Q: The target is a DUF4274 domain-containing protein from Planctomycetia.

Target sequence: MAISKKRQQEIIDLATPGVPPGTPEELWNDDAALTPLIRAADRKRNSWLASQTNPKELHLFAQNWHWDGGGGKPLQKLIANSHCDAGTMLHIFWYGCAEDYYFQYNTVKEIDWEHDREIFRLLRQIERKIVSADYATANIYFDPTPFVSMRDGRDEFARQIPELMYRPIGRKPRKK

Starting nanobody, numbered sequentially along the chain: EVQLVESGGGLVQAGGSLRLSCVASGIYVSIKLLAWYRQPPGNERDWVATILRRRTRYADSVKGRFTVSRDNAKNTLYLQMNSLEPEDTATYYCWDNDNNIWGQGTLVTVSS

Co-folded model of the target and the binder:
């Protein structure tokens, strides 16, 4: 059941946007040579996200996603995969800084930067999926508690986070 | 094989400053929720500060005095502690949420 170290590294590499790992150093400043390599890496990532069937591998991808470089669109593909666990969805919601977005914005129309619009759309889609139980499994543990810092000011949020999103999901590991 | 190693603790007089470091291996500090906790002598661990991406949060007792930051190139988390008070005396730990891994801690003693 454990993901091998080699496989873990392959997934971490897939979750790394930009210049692909192992690209020769002489190319690092050559935009013309890099553009097709980056596009090929993006296609490989998207194909993997669409075809992956192991919830734990999807979760490892989410845990290693580079938000600022990669944006929200690959994670939209991840949560659309029927094998994406609800624990992974809740992980993405909170690692996506949901409090910051919901505090500032009620609708995507209020957001100027496309990067932030992509993330807000992703967070809203996760919210809908969790609230409507649109997932096959909820076995991967995630506890939002360490991420919650603005709950006392909920009346000041432009958009309320549903109470269900604050609750732990999945099967708690047996470790201290 | 995730490891967190704290350093930079020591003895400091009240009103002084100290910077703690937490060197990570097996994870990237740039993408994880990481936190500082402290355990005063004879007491439970108390939350101090959290960093996730560009967002930072602080316990009320340290707001305005402590700053969490990171250096992605060195894969290191920092805690800058200013205007130290005797009540800040504790063993300070860094923590990785995803792996539930703690460092071994670094002792800070603030004398009056």
């Amino acid at each position: 059941m454990a993901i091998s170290k080699k496989r873990q590294q392959e997934i971490i590499d897939l979750a790394t946007p930009g210049v692909p790992p192992g690209t020769p150093e002489e190319l690092w400043n050559d935009d013309a040579a890099l553009t097709p390599l980056i596009r090929a890496a993006d296609r490989k990532r998207n194909s993997w996200l669409a075809s992956q069937t192991n919830p734990k591998e999807l979760h490892l991808f989410a845990q290693n996603w580079h938000w600022d470089g990669g944006g929200g669109k690959p994670l939209q593909k991840l949560i659309a995969n029927s094998h994406c666990d609800a624990g992974t969805m809740l992980h993405i919601f909170w690692y996506g800084c949901a409090e910051d977005y919901y505090f500032q914005y009620n609708t995507v129309k209020e957001i100027d930067w496309e990067h932030d619009r992509e993330i807000f759309r992703l967070l809203r889609q996760i919210e809908r999926k969790i609230v409507s139980a649109d997932y096959a499994t909820a076995n991967i543990y995630f506890d939002p508690t360490p991420f919650v810092s603005m709950r006392d000011g909920r009346d000041e949020f432009a958009r309320q986070i549903p109470e269900l999103m604050y609750r732990p999901i999945g099967r708690k590991p047996r470790k201290k | 094989e995730v490891q967190l190693v704290e350093s930079g603790g020591g003895l400091v007089q009240a009103g002084g400053s100290l910077r703690l470091s937490c060197v990570a291996s097996g994870i990237y500090v740039s993408i994880k929720l990481l936190a500082w906790y402290r355990q005063p002598p004879g007491n439970e661990r108390d939350w101090v500060a959290t960093i996730l991406r560009r967002r930072t949060r602080y316990a009320d007792s340290v707001k305005g005095r402590f700053t969490v930051s990171r250096d992605n190139a060195k894969n290191t988390l920092y805690l800058q502690m200013n205007s130290l008070e005797p009540e800040d005396t504790a063993t300070y730990y860094c923590w990785d949420n995803d792996n539930n891994i703690w460092g071994q801690g670094t002792l800070v003693t603030v004398s009056s």

A: Every structure and binding outcome here is a computed prediction, with no experimental measurement behind it.

Q: What happens with three nanobody edits together: R to L at position 53, R to S at position 57 and D to Q at position 98?

A: In CDR2, R53 lies against the target's W67 and C97, forms a salt bridge with D68 and hydrogen-bonds to the Y95 backbone. R57 pairs with target D100 and hydrogen-bonds to S149, while D98 in CDR3 hydrogen-bonds to target Y95. Predicted affinity decreases. The mutant has no reliable placement, and no single edit can be blamed.

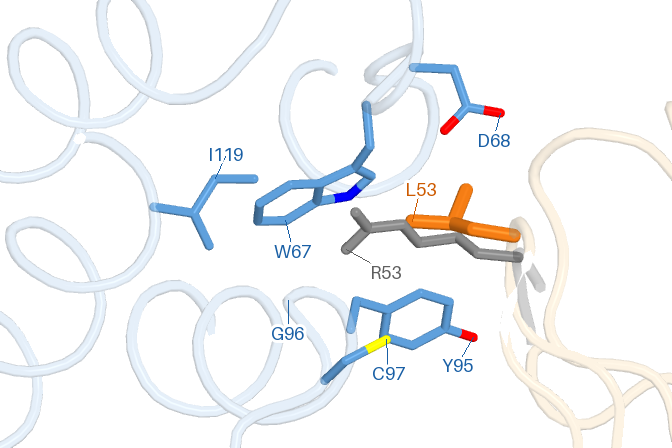
R to L at position 53 near target W67, D68 and Y95, with the old side chain gray, the new one orange and target residues blue. These views use one predicted model apiece and draw its polar contacts as dashes; only those that persist from model to model count as bonds in the text.

Q: What about R to L at position 57 alone?

A: This removes the arginine that meets target D100 and S149. Computed binding is about the same. Leucine still rests on S149, and the binder's R55 picks up target C97, so the salt bridge from position 57 appears dispensable. The parent sequence, meaning the best design so far, stays.

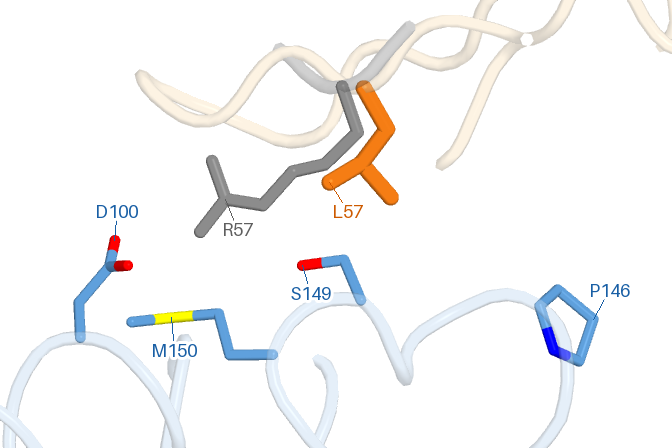
R to L at position 57 beside target D100 and S149.

Q: And R to I at position 53?

A: Isoleucine replaces the arginine spanning target W67, D68, Y95 and C97. The mutant ranks worse. Its pose is uncertain, but a short hydrocarbon side chain presumably cannot reproduce arginine's reach or polar bonds.

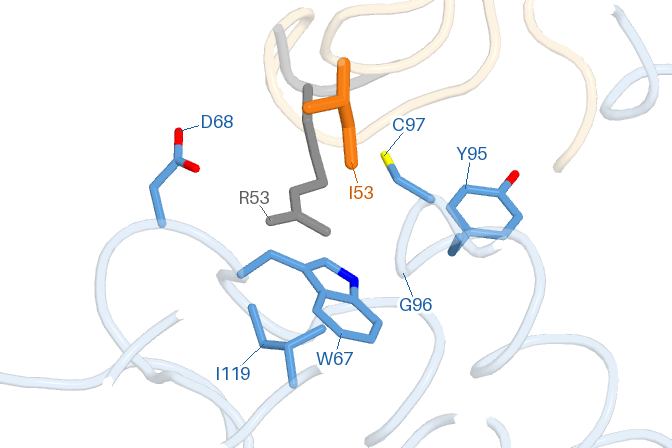
R to I at position 53 near target W67, D68 and C97.

Q: Suppose we combine I to N at position 31, R to K at position 55 and N to H at position 97.

A: I31 in CDR1 touches target N64 and H66. R55 in CDR2 pairs with target E99 and D100 and hydrogen-bonds to S149 and the F147 backbone. N97 in CDR3 hydrogen-bonds to target Y95 and touches F147. The combination is predicted to diminish binding. No dependable pose emerges, and the three effects cannot be separated.

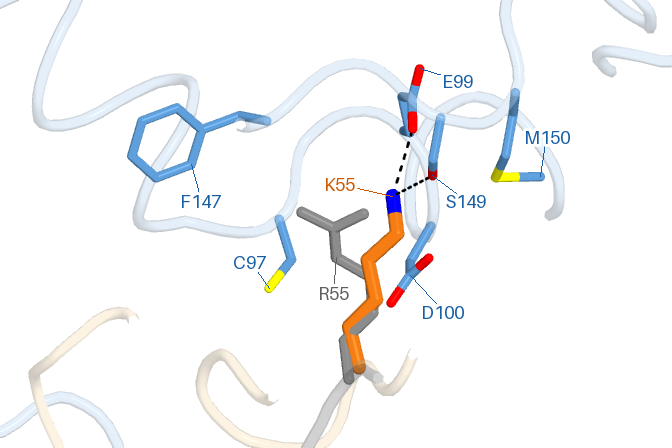
R to K at position 55 near target E99, D100 and S149.

Q: How does R to K at position 53 fare?

A: The charge facing target D68 remains, while the group bonded to the Y95 backbone changes. Predicted affinity is lower, and the placement is unresolved. Charge alone seems insufficient: arginine's flat guanidinium group may be needed to lie against target W67 while donating hydrogen bonds.

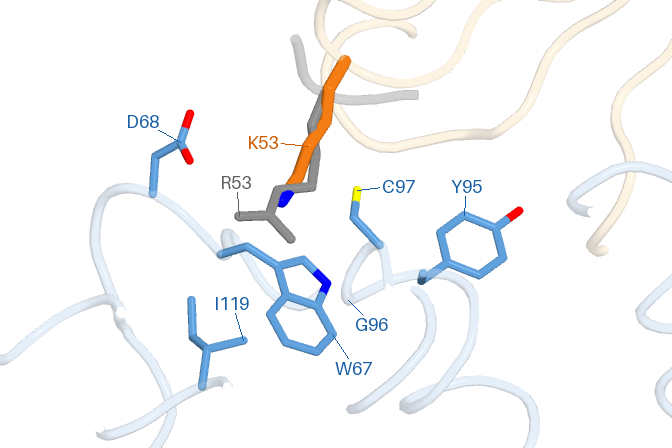
R to K at position 53 beside target W67, D68 and Y95.

Q: What does I to L at position 31 do?

A: It moves the branch point of the side chain resting on target N64 and H66. Computed binding goes down, with no trustworthy pose to inspect. Since the two residues are equal in size and similarly hydrophobic, shape probably matters here.

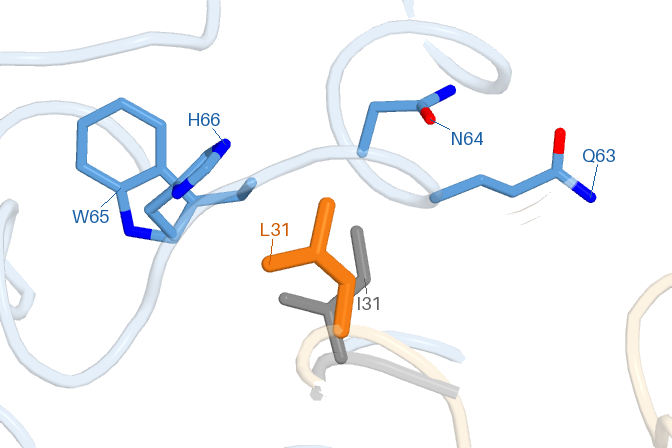
I to L at position 31 beside target N64 and H66.

Q: And N to Y at position 97?

A: The binder's asparagine hydrogen-bonds to target Y95 and touches F147. Predicted affinity increases. Tyrosine gives up that bond but packs against target F142, P146 and F147 and hydrogen-bonds to the D143 backbone. Its ring likely covers this hydrophobic patch more fully, with the hydroxyl adding a polar anchor. This mutant becomes the parent sequence.

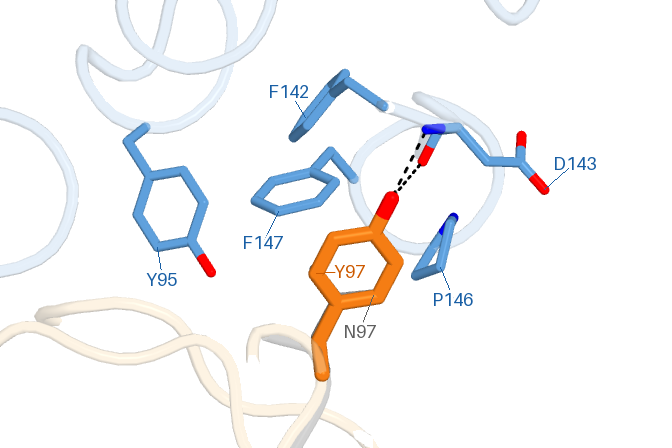
N to Y at position 97 among target F142, D143, P146 and F147.

Q: What comes of T to V at position 50?

A: This CDR2 threonine only grazes target P146. The ranking is essentially unchanged. Valine makes the same faint contact, probably too marginal for the lost hydroxyl to matter, and the edit is not kept.

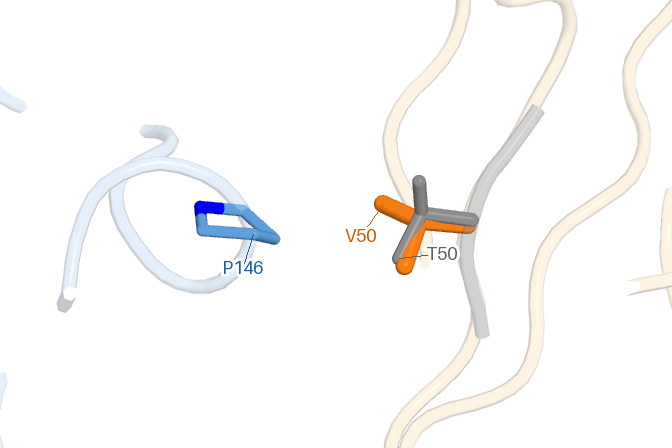
T to V at position 50 near target P146.

Q: How about R to T at position 53?

A: Arginine here still engages target W67, D68, Y95 and C97. Predicted affinity decreases sharply. The complex cannot be modelled with confidence, though threonine is plausibly too short to bridge those residues.

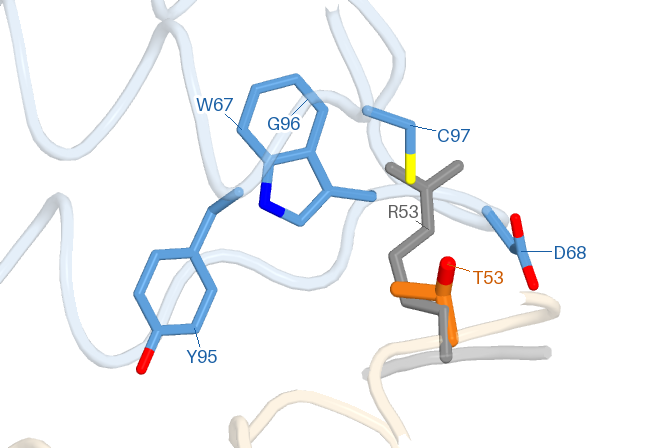
R to T at position 53 near target W67, D68 and Y95.

Q: Take L to R at position 33, L to F at position 52 and R to W at position 53 together.

A: L33 in CDR1 sits on target Y95, P146 and F147, L52 in CDR2 touches Y95 and F147, and R53 has the contacts just described. The mutant ranks far worse and has no convincing pose. Placing a charge on a hydrophobic patch and losing R53 are both plausible costs, but neither is isolated.

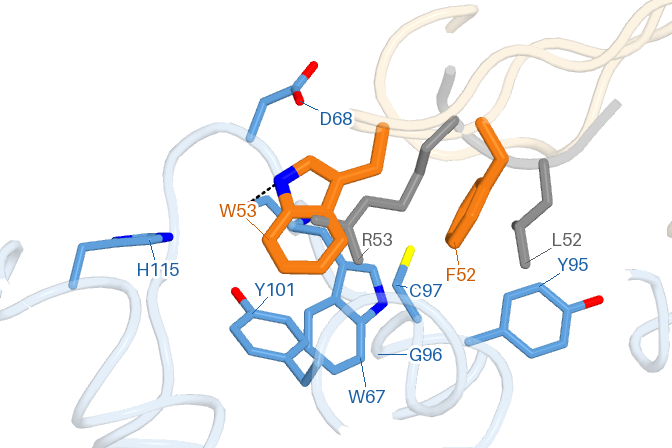
R to W at position 53 and L to F at position 52, with target W67, D68, Y95 and C97.

Q: What about L to W at position 52?

A: The leucine lies against the rings of target Y95 and F147. This edit is predicted to boost binding. Tryptophan keeps both partners, and target Y95 gains a hydrogen bond from the binder's L33 backbone and packing from its D98. The larger ring may help seat the neighboring loops around Y95. The parent sequence now carries W52 and Y97.

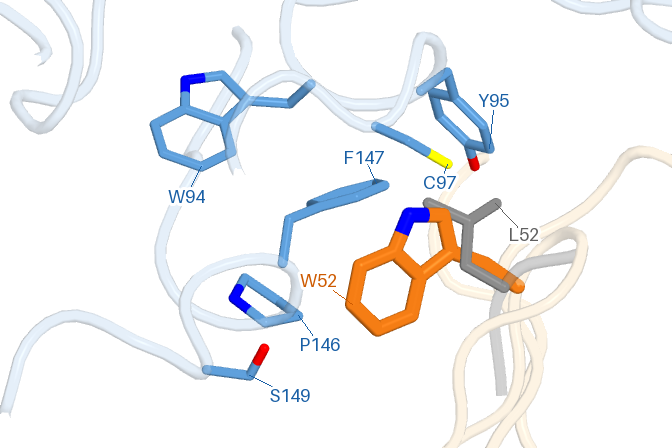
L to W at position 52 beside target Y95 and F147.

Q: And R to P at position 53?

A: Proline replaces the side chain that touches target W67 and C97 and bonds to D68 and Y95. Computed binding goes down steeply, leaving the pose in doubt. Proline cannot supply those polar bonds and may also distort CDR2.

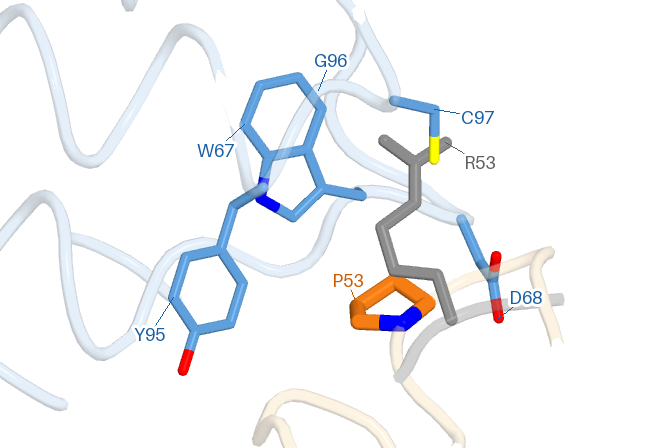
R to P at position 53 near target W67, D68 and Y95.

Q: What follows from L to F at position 33, W to L at position 52 and N to D at position 100?

A: L33 touches target Y95, P146 and F147 and bonds to Y95 through its backbone. W52 rests on Y95 and F147, and N100 in CDR3 just brushes target K176. Predicted affinity is higher, and all three edits enter the parent sequence.

F33 and L52 keep the same packing partners, though the backbone bond disappears, and the binder's D100 makes no lasting contact. Binder R53, R55 and D98 lose packing with target C97, M150 and Y95, respectively. Phenylalanine may suit the aromatic patch, but the contacts do not explain the gain, and no one edit can take the credit.

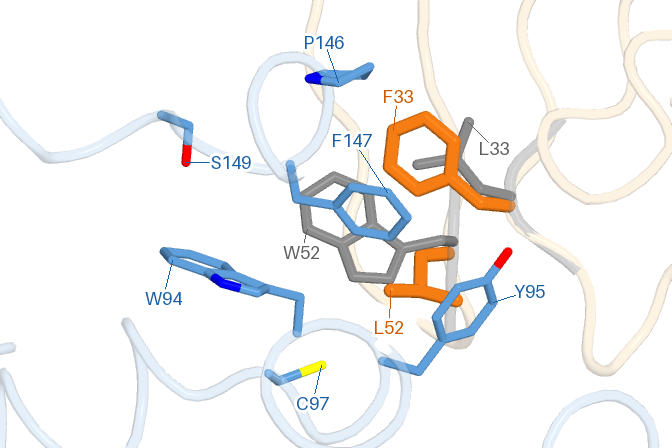
L to F at position 33 and W to L at position 52, with target Y95, P146 and F147.

Q: What does L to V at position 52 give?

A: The restored leucine touches target Y95 and F147. This mutant ranks worse. Valine keeps Y95 but loses F147, even as the binder's R53 gains contacts with target C97 and the G96 backbone. Position 52 seems to need enough length to reach both rings, as leucine and tryptophan do.

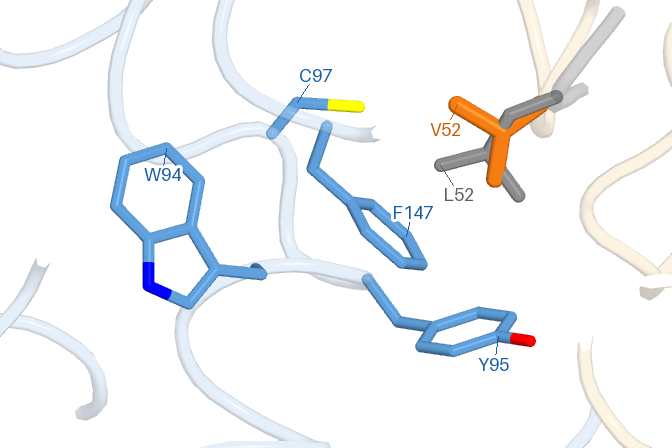
L to V at position 52 near target Y95 and F147.

Q: And I to H at position 31?

A: Isoleucine packs against target N64 and H66. Predicted affinity is much lower. Histidine touches H66 and hydrogen-bonds to it, but loses N64. As with leucine, the likely problem is fit, which a new hydrogen bond does not appear to offset.

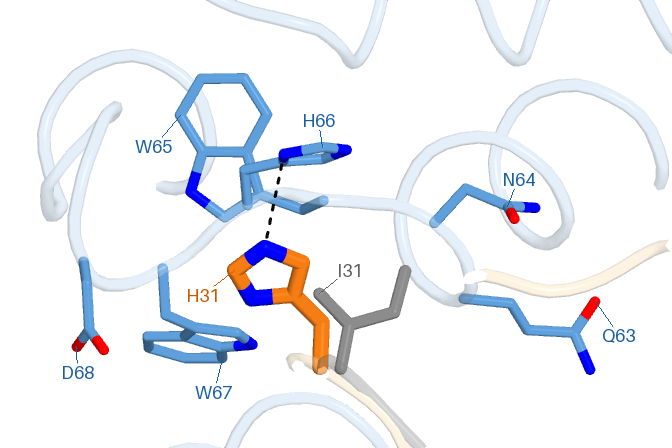
I to H at position 31 beside target N64 and H66.

Q: How does R to Y at position 55 compare?

A: In this parent sequence, R55 lies on target C97 and D100, with a salt bridge to D100 and a hydrogen bond to S149. Computed binding holds roughly steady. Tyrosine retains the packing without the polar bonds, while binder R53 gains target C97 and hydrogen bonds to Y101 and the G96 backbone. These changes may balance out, and the edit is not adopted.

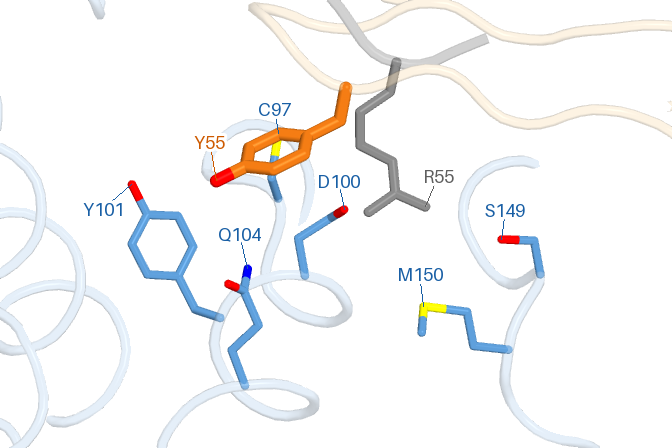
R to Y at position 55 beside target C97, D100 and S149.

Q: What about R to K at position 55 by itself?

A: Again the starting point is arginine against target C97, D100 and S149. The mutant ranks about the same. Lysine forms salt bridges with target E99 and D100 but lets go of C97 and S149. This position seems to accept several ways of meeting D100, and the parent sequence keeps arginine.

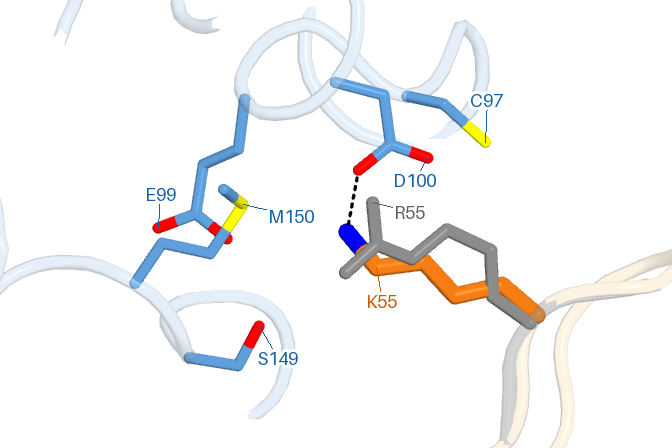
R to K at position 55 near target E99 and D100.

Q: Which design is best overall?

A: It carries L to F at position 33, N to Y at position 97 and N to D at position 100. It ranks far better than the start, with moderate confidence in its predicted interface.

Its sequence: EVQLVESGGGLVQAGGSLRLSCVASGIYVSIKFLAWYRQPPGNERDWVATILRRRTRYADSVKGRFTVSRDNAKNTLYLQMNSLEPEDTATYYCWDYDNDIWGQGTLVTVSS

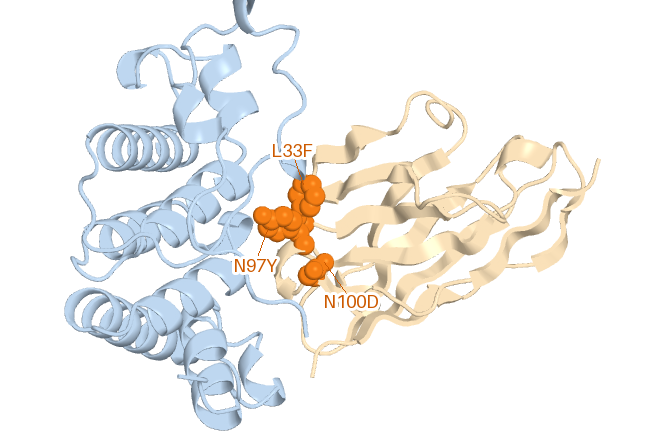
The final complex, with the target pale blue, the binder pale orange and side chains that differ from the start as orange spheres.

Q: What does this target want from a binder?

A: The predictions favor hydrophobic and aromatic cover over target Y95, F142, P146 and F147. Binder Y97 supplies a ring and a hydrogen bond to the target's D143 backbone. F33 and W95 share that surface, though F33 is never assessed alone and W95 is never varied. Position 52 favors a hydrophobic side chain that reaches both target Y95 and F147, such as leucine or tryptophan.

Beside this patch, the predictions favor arginine at binder position 53, against target W67 and the Y95 backbone, and isoleucine at 31, against target N64 and H66. Binder K32 and D98 add hydrogen bonds to the target's Q63 backbone and Y95. Positions 50, 55 and 57 look more forgiving. The edits to avoid for predicted binding are shortening position 52 to valine, putting leucine or histidine at 31, and replacing R53, even with lysine.